# Reshaping a nanobody against a Proteus immunity protein

The target is a Rap1a/Tai family immunity protein from Proteus, or possibly one domain of it: MKKIIFLILLTISPSAFSSAYTAGEIKRFAIASNKAYTKGELSNKELMEASIFQGYVAGIYDSGEGIYYCPPIDATLVTLNKGVIKYILNNRVPDSSSGMSLVVKSLMSAFPCGR

The starting binder is a nanobody: DVQLVESGGGLVQAGGSLRVSCAASGRTSRIYAMGWFRQAPGKEREFVAAISSSGGSTYYADSVKGRFTISRDSAKNTVYLQMNSLKPEDTAVYYCAASSYLVFFPGRYRRAYDYWGQGTQVTVSS

Here is the predicted structure of the unmutated complex.
Amino acid sequence: MKKIIFLILLTISPSAFSSAYTAGEIKRFAIASNKAYTKGELSNKELMEASIFQGYVAGIYDSGEGIYYCPPIDATLVTLNKGVIKYILNNRVPDSSSGMSLVVKSLMSAFPCGR
Amino acid sequence: DVQLVESGGGLVQAGGSLRVSCAASGRTSRIYAMGWFRQAPGKEREFVAAISSSGGSTYYADSVKGRFTISRDSAKNTVYLQMNSLKPEDTAVYYCAASSYLVFFPGRYRRAYDYWGQGTQVTVSS
């Protein structure tokens, strides 16, 4: 459910975006990142997209580690990125929704804090 | 799987030089960066140097700039750390690390490294 001034109409959404990327963009970047882990040869566009994905996930992780998500102390960025990719594959996330929310929910699902 | 084996550690006098090597074997086509970290007794593991596989970009911790040089022999999947002008504070276990994470970030981030060697001891006496 959302904030927004026009709460009378449930026919949202603006998922109010304070996020640099939409979920649809994050999914596209995640595909490029997954290709880097499996196939190893990327076009210049794919390399840029994979790098954006990997940096975005790392930044969101650093902002909430120990508060929202609690991976093992030795978890690597590869592990975090794969957690987000797994969430995308197992859940239907509307493309117009927040890319930040997608990453946060992914990390919370993959690495729940014990409390 | 990637396996990393360090060699070349030892005892050296302050002001001396030493070269450590790290040989990578296994699925090395997935390695996008290699680097060195070190851990002194009672301290956290800290970044020393890194080299990317894609462009020869190198990164150094401020404490080793100008004294240490990282290099790579791609034909042998081997990374070298040449350590000159060694100081007692350089005494540590030196760990080789490799990353299957993309190379478009600074090489100092420990979580970016998903393969680690067993370490080689470097001891610098006064």

The site is largely helical. The binder's CDR1 loop meets target Tyr37 and Thr38, while CDR3 reaches across Leu47, Gln54, Tyr61 and the stretch from Ala75 to Asn81. Numbering runs sequentially along each chain, without an antibody scheme.

Every structure and binding outcome here is computed, and none is measured. All replacements are in the binder, and each mutant is built on and compared with the reference, the best design so far.

## Ala101, Val102, Leu113 and Arg114

With alanine in place of Tyr101, valine for Leu102, leucine for Tyr113 and arginine for Asp114, does the binder become less sticky?

Prediction: Yes, less sticky.

In the reference, Tyr101 rests on target Gln54, Leu77, Val78 and Asn81, Leu102 reaches target Leu47 and Ala50, and Asp114 lies against target Thr76 and Val78. The mutant has no reliable pose. Shrinking the side chains at 101 and 102 may remove useful packing, but no replacement is tested alone. The starting design stays.

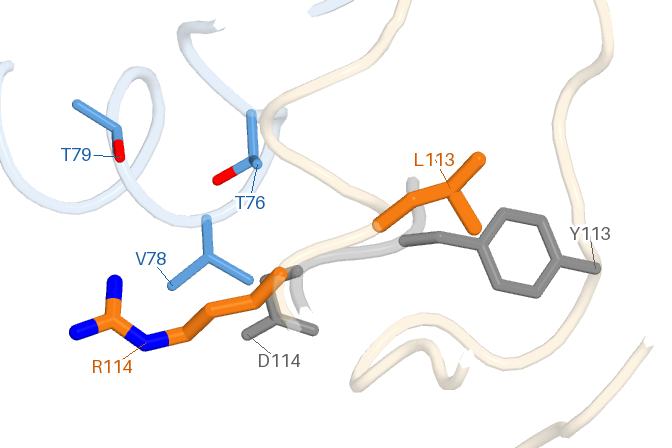
Arg114 and Leu113 laid onto the reference pose near target Thr76 and Val78, with old side chains gray, new ones orange and target residues blue. Only one of the repeated predictions is pictured each time, with dashes for its possible hydrogen bonds; some don't hold up in repeat predictions, and the text doesn't count them.

## Ile30 and Trp101

Does isoleucine in place of Arg30, with tryptophan in place of Tyr101, tend to improve or spoil binding?

Prediction: It tends to improve it.

Arg30's hydrogen bonds to the backbone of target Tyr37 and Thr38 give way to Ile30 packing against Tyr37. Trp101 keeps target Gln54, Leu77 and Asn81, and exchanges Val78 for Ala58. Both plausibly bury more nonpolar surface. Elsewhere, binder Ser29 gains a bond to the target's Lys39 backbone, while binder Tyr109 loses its bond to target Asp62. This mutant becomes the reference.

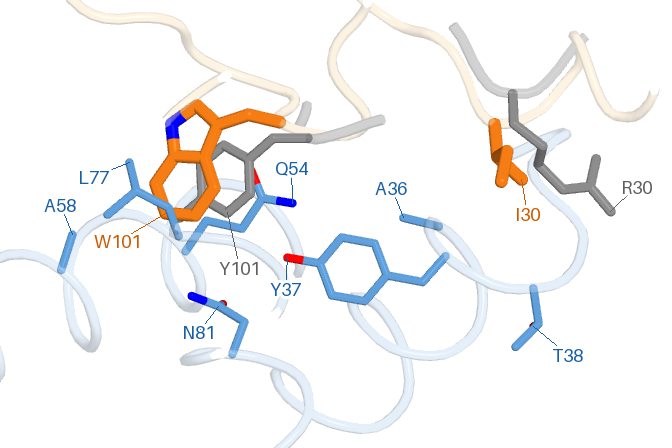
Trp101 and Ile30 with target Tyr37, Gln54, Ala58 and Leu77.

## Phe32, Tyr100, Ser105 and Phe109

What is the effect of phenylalanine in place of Tyr32 and Tyr109, tyrosine for Ser100 and serine for Phe105?

Prediction: Strongly negative.

No dependable pose emerges. Phe32 lacks the hydroxyl with which Tyr32 probably bonds to the target's Ala36 backbone, and a ring at 100 may crowd target Tyr37, where serine fits. Tyr109 touches target Leu77 and Phe105 has no steady contact. The reference stands.

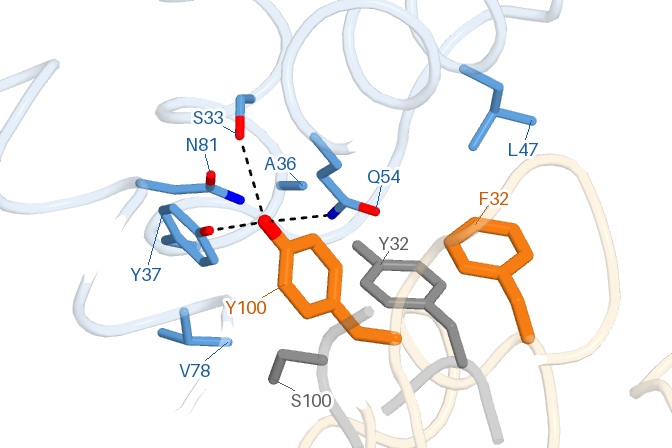
Tyr100 and Phe32 near target Ala36 and Tyr37.

## Asn29, Gln100, Ile102 and Arg103

With asparagine in place of Ser29, glutamine for Ser100, isoleucine for Leu102 and arginine for Val103, does the binder lose stickiness?

Prediction: No, it becomes stickier.

Ser100 only packs against target Tyr37. Gln100 also touches target Val78 and hydrogen-bonds to the Tyr37 backbone and Lys82, as suits a long amide that can both donate and accept. Asn29 preserves the bond to target Lys39. Ile102 keeps its backbone bond to target Gln54 and trades Leu47 and Ala50 for Ala36, while Arg103 merely grazes the helix where valine met target Ser51.

Gln100 is a plausible contributor, though it is not isolated. All four replacements carry forward.

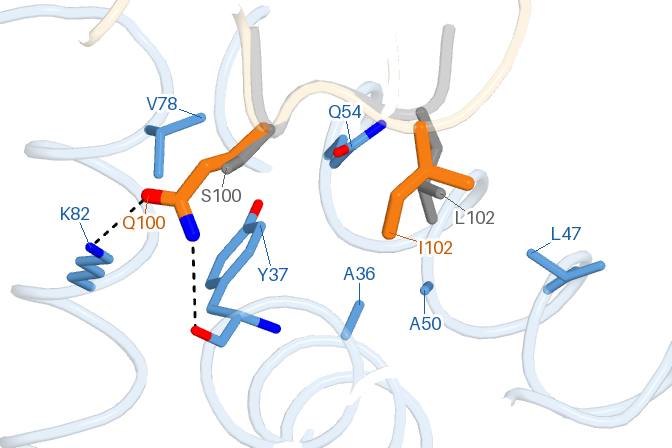
Ile102 and Gln100 with target Ala36, Tyr37, Gln54 and Lys82.

## Gln27, Lys108, Thr109 and Phe113

Is binding helped or harmed by glutamine in place of Arg27, lysine for Arg108, threonine for Tyr109 and phenylalanine for Tyr113?

Prediction: It is helped.

Position 27 loses a bond to the target's Thr38 backbone, and 109 leaves target Leu77. Position 108 stays clear of the target, and 113 still only brushes its Thr76. These contacts do not explain the gain, although the loops may settle better: binder Ile102 now meets target Tyr37, and binder Asp114 packs against target Thr76. This is the new reference.

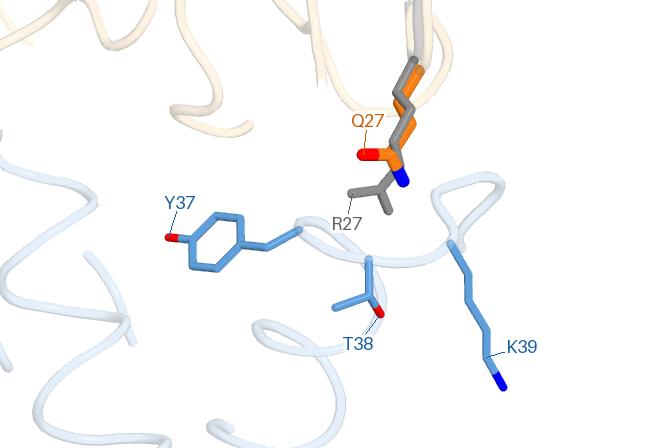
Gln27 near target Tyr37, Thr38 and Lys39.

## Gly29 and Asn100

What do glycine in place of Asn29 and asparagine in place of Gln100 do to binding?

Prediction: The effect is strongly negative.

Gly29 drops the bond to target Lys39. Asn100, one carbon shorter than glutamine, bonds to target Ala36 and Gln54 instead of Tyr37 and Lys82. Binder Tyr32 also loses target Ala36. New packing appears along CDR3, but apparently cannot make up for a loosened CDR1. The reference is unchanged.

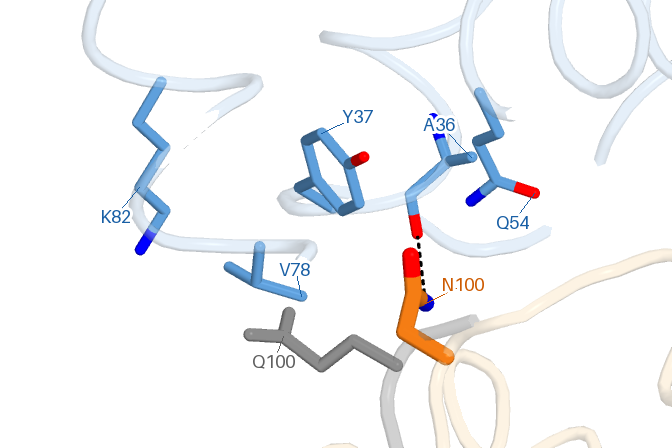
Asn100 among target Ala36, Tyr37, Gln54 and Lys82.

## Lys27, Gln103, Ser106 and Leu111

Does the binder get less sticky with lysine in place of Gln27, glutamine for Arg103, serine for Pro106 and leucine for Arg111?

Prediction: Yes, much less sticky.

Positions 27 and 103 hardly touch the target in the reference, but Pro106 and Arg111 both lie against its Leu77, and Arg111 bonds to it backbone to backbone. The mutant finds no convincing pose, perhaps because losing the rigid proline or the long arginine unsettles CDR3. It is set aside.

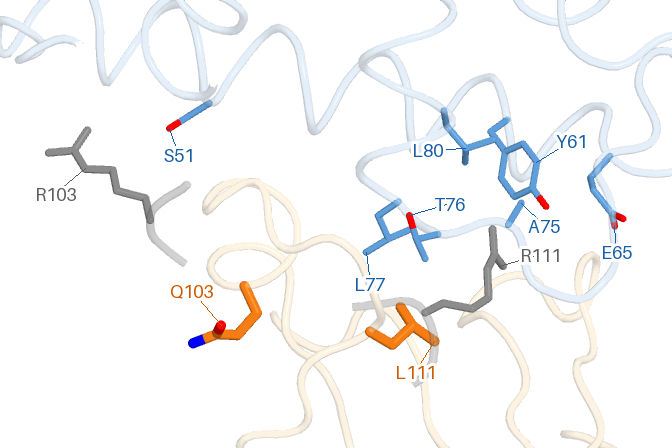
Leu111 and Gln103 with target Ser51, Tyr61, Glu65 and Leu77.

## Leu30, Glu100, Val106 and Met113

Do leucine in place of Ile30, glutamate for Gln100, valine for Pro106 and methionine for Phe113 improve or spoil binding?

Prediction: They spoil it badly.

Ile30 fits against target residues 37 to 39, and leucine branches differently. Glutamate might seem a good partner for target Lys82, but it cannot donate a hydrogen bond to the Tyr37 backbone as glutamine can. The proline on target Leu77 goes too. Without a trustworthy pose these remain guesses, and the reference holds.

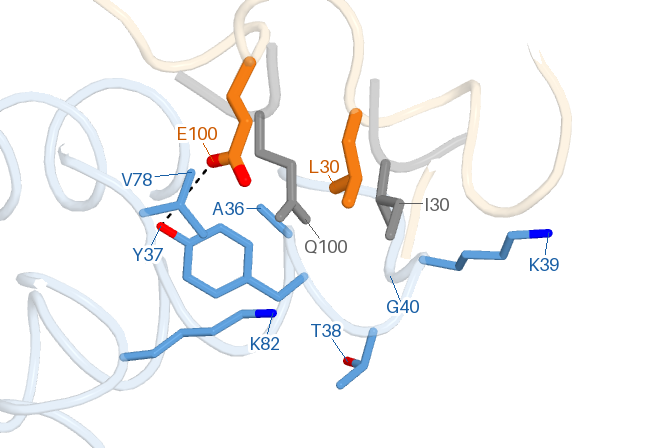
Glu100 and Leu30 near target Tyr37, Thr38, Lys39 and Lys82.

## Arg30, Asn32, Asn103 and Tyr113

What is the effect of arginine in place of Ile30, asparagine for Tyr32 and Arg103, and tyrosine for Phe113?

Prediction: Very negative.

Arg30 swaps isoleucine's packing for a bond to the target's Tyr37 backbone, and Asn32 lets go of target Ala36. Binder Asn29 and Gln100 lose their bonds to the target backbone as well. Asn103 gains a bond to target Ser51, and binder Arg111 a salt bridge to target Glu65, yet these seem poor compensation for the grip around Tyr37. Nothing carries forward.

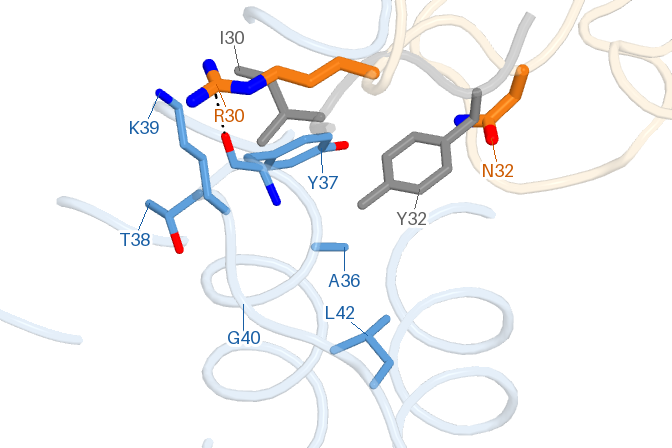
Arg30 and Asn32 near target Ala36, Tyr37 and Thr38.

## Asp100 and Trp111

With aspartate in place of Gln100 and tryptophan in place of Arg111, is the binder less sticky?

Prediction: Yes, far less.

Aspartate is shorter than glutamine and lacks its donor, so it probably cannot bridge target Tyr37 and Lys82. Tryptophan puts a rigid ring where a flexible chain lies on target Leu77. Either could account for the lack of a credible pose. The reference remains.

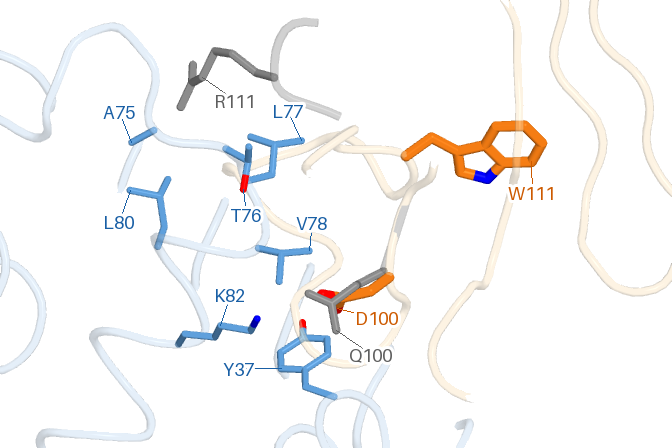
Trp111 and Asp100 laid onto the reference pose near target Tyr37, Leu77 and Lys82.

## Ser27, Gln103, Phe111 and Leu114

Does binding gain or suffer from serine in place of Gln27, glutamine for Arg103, phenylalanine for Arg111 and leucine for Asp114?

Prediction: It suffers greatly.

Leucine cannot reproduce the side-chain hydrogen bonding available to Asp114 at target Thr76, and the arginine against target Leu77 is gone. These look more consequential than the marginal positions 27 and 103, but the pose is too uncertain to tell. The reference is kept.

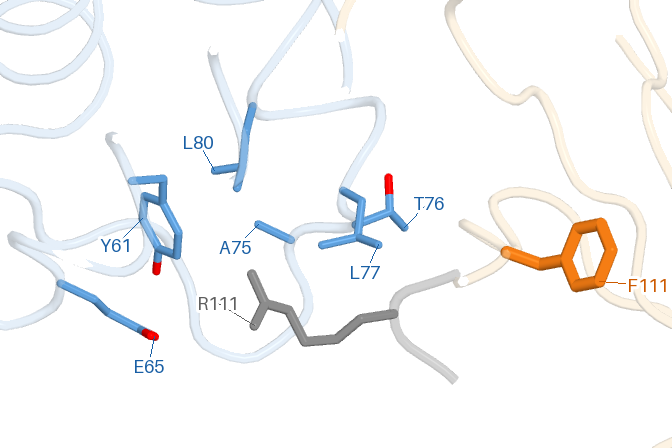
Phe111 laid onto the reference pose near target Thr76 and Leu77.

## Tyr29 and Phe111

What effect does tyrosine in place of Asn29 have, together with phenylalanine in place of Arg111?

Prediction: A strongly negative one.

Serine and asparagine at 29 both bond to the target's Lys39 backbone, and tyrosine may be too long to do so. Phenylalanine again removes the charge at 111. No reliable pose is found, and the mutant is dropped.

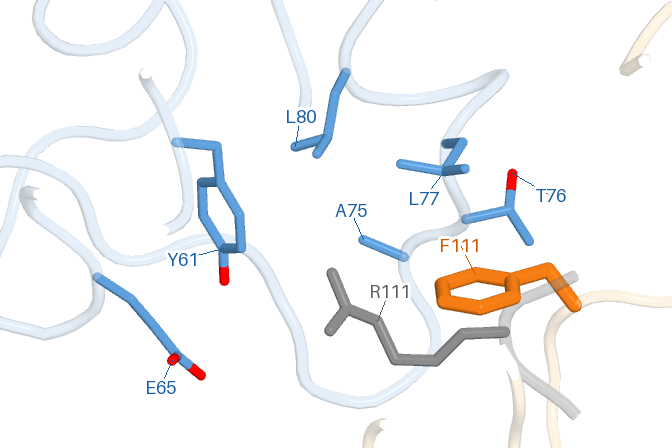
Phe111 near target Tyr61, Glu65 and Leu77.

## Leu111 and Gln113

Do leucine in place of Arg111 and glutamine in place of Phe113 make the binder less sticky?

Prediction: Yes, by a wide margin.

The pose is again unresolved. Phe113 only skims target Thr76, so suspicion falls on 111. Leucine could in principle keep the backbone bond to target Leu77, which hints that arginine's length or charge matters, although Phe113 might support the loop internally. The reference stays.

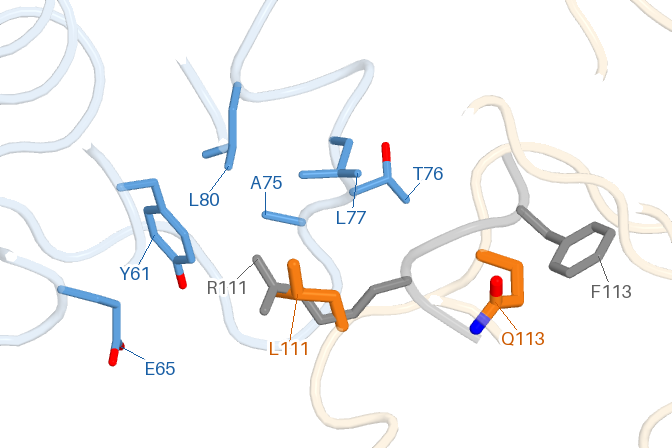
Leu111 and Gln113 near target Glu65, Thr76 and Leu77.

## Thr30, Glu100, Asn101 and Tyr102

Do threonine in place of Ile30, glutamate for Gln100, asparagine for Trp101 and tyrosine for Ile102 tend to improve or spoil binding?

Prediction: They spoil it severely.

In the reference, these positions cover target Tyr37, Gln54 and Leu77. Threonine and asparagine offer less nonpolar surface, glutamate lacks the amide donor, and tyrosine may overfill the space at 102. No clear pose survives to separate these causes, and none of the replacements is kept.

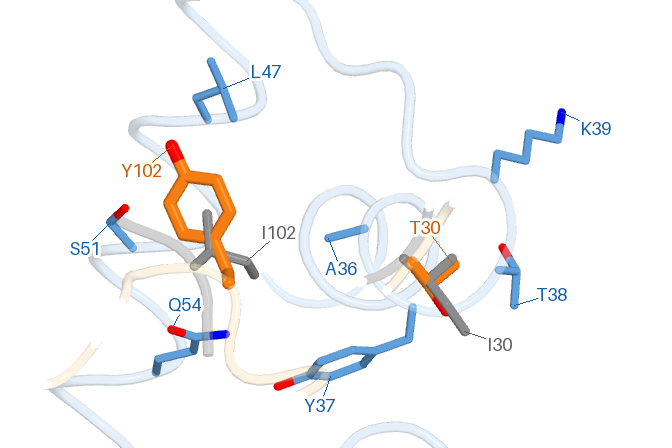
Tyr102 and Thr30 near target Ala36, Tyr37 and Gln54.

## Leu101, Gly103, Leu112 and Asn114

What is the effect of leucine in place of Trp101 and Ala112, glycine for Arg103 and asparagine for Asp114?

Prediction: Strongly negative.

Leu101 keeps target Gln54 and Leu77 and adds Val78, while Leu112 firms up a faint contact with Leu77. However, Asn114 loses target Thr76, Gly103 makes no steady contact, and binder Ile102 slips from target Tyr37 toward Leu47. Those losses and a floppier loop may contribute, though the contacts hardly explain so large a drop. The reference stands.

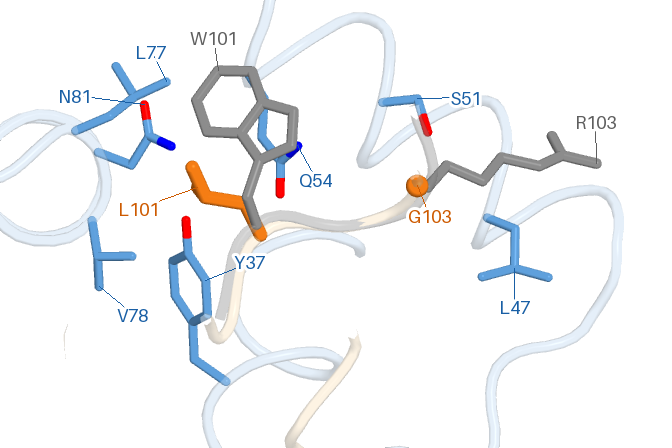
Leu101 and Gly103 with target Ser51, Gln54, Leu77 and Val78.

## What this target wants

The best design comes from the fifth mutant and includes the replacements of the second and fourth: DVQLVESGGGLVQAGGSLRVSCAASGQTNIIYAMGWFRQAPGKEREFVAAISSSGGSTYYADSVKGRFTISRDSAKNTVYLQMNSLKPEDTAVYYCAASQWIRFFPGKTRRAFDYWGQGTQVTVSS

It is predicted to bind far better than the start, with moderate confidence in the interface.

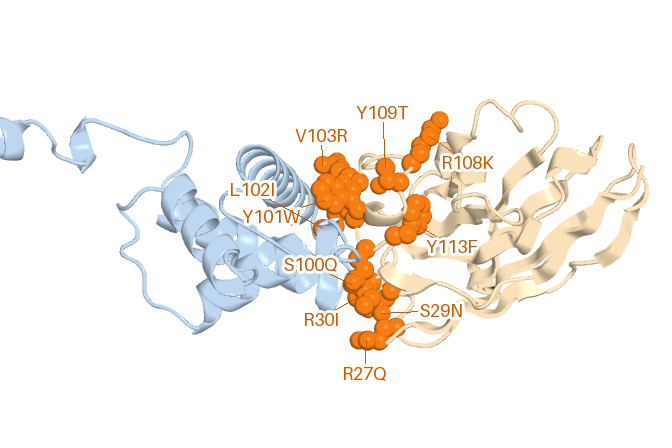
The final complex, with the target pale blue, the binder pale orange and side chains that differ from the start as orange spheres.

Because replacements always come in groups, preferences at single positions are inferences. In CDR1, the predictions favor a small polar residue at 29 for the target's Lys39 backbone, isoleucine at 30 against target residues 37 to 39, and tyrosine at 32 for target Ala36.

In CDR3, they favor glutamine at 100 to bridge target Tyr37 and Lys82, a large aromatic at 101 over target Gln54 and Leu77, and a branched aliphatic residue at 102. Binder Pro106, Arg111 and Asp114 hold the target's Thr76 to Val78 stretch.

The predictions argue against acids at 100, hydrophobic replacements at 111, smaller side chains at 101, and gaining contacts elsewhere at the cost of those around target Ala36 to Lys39.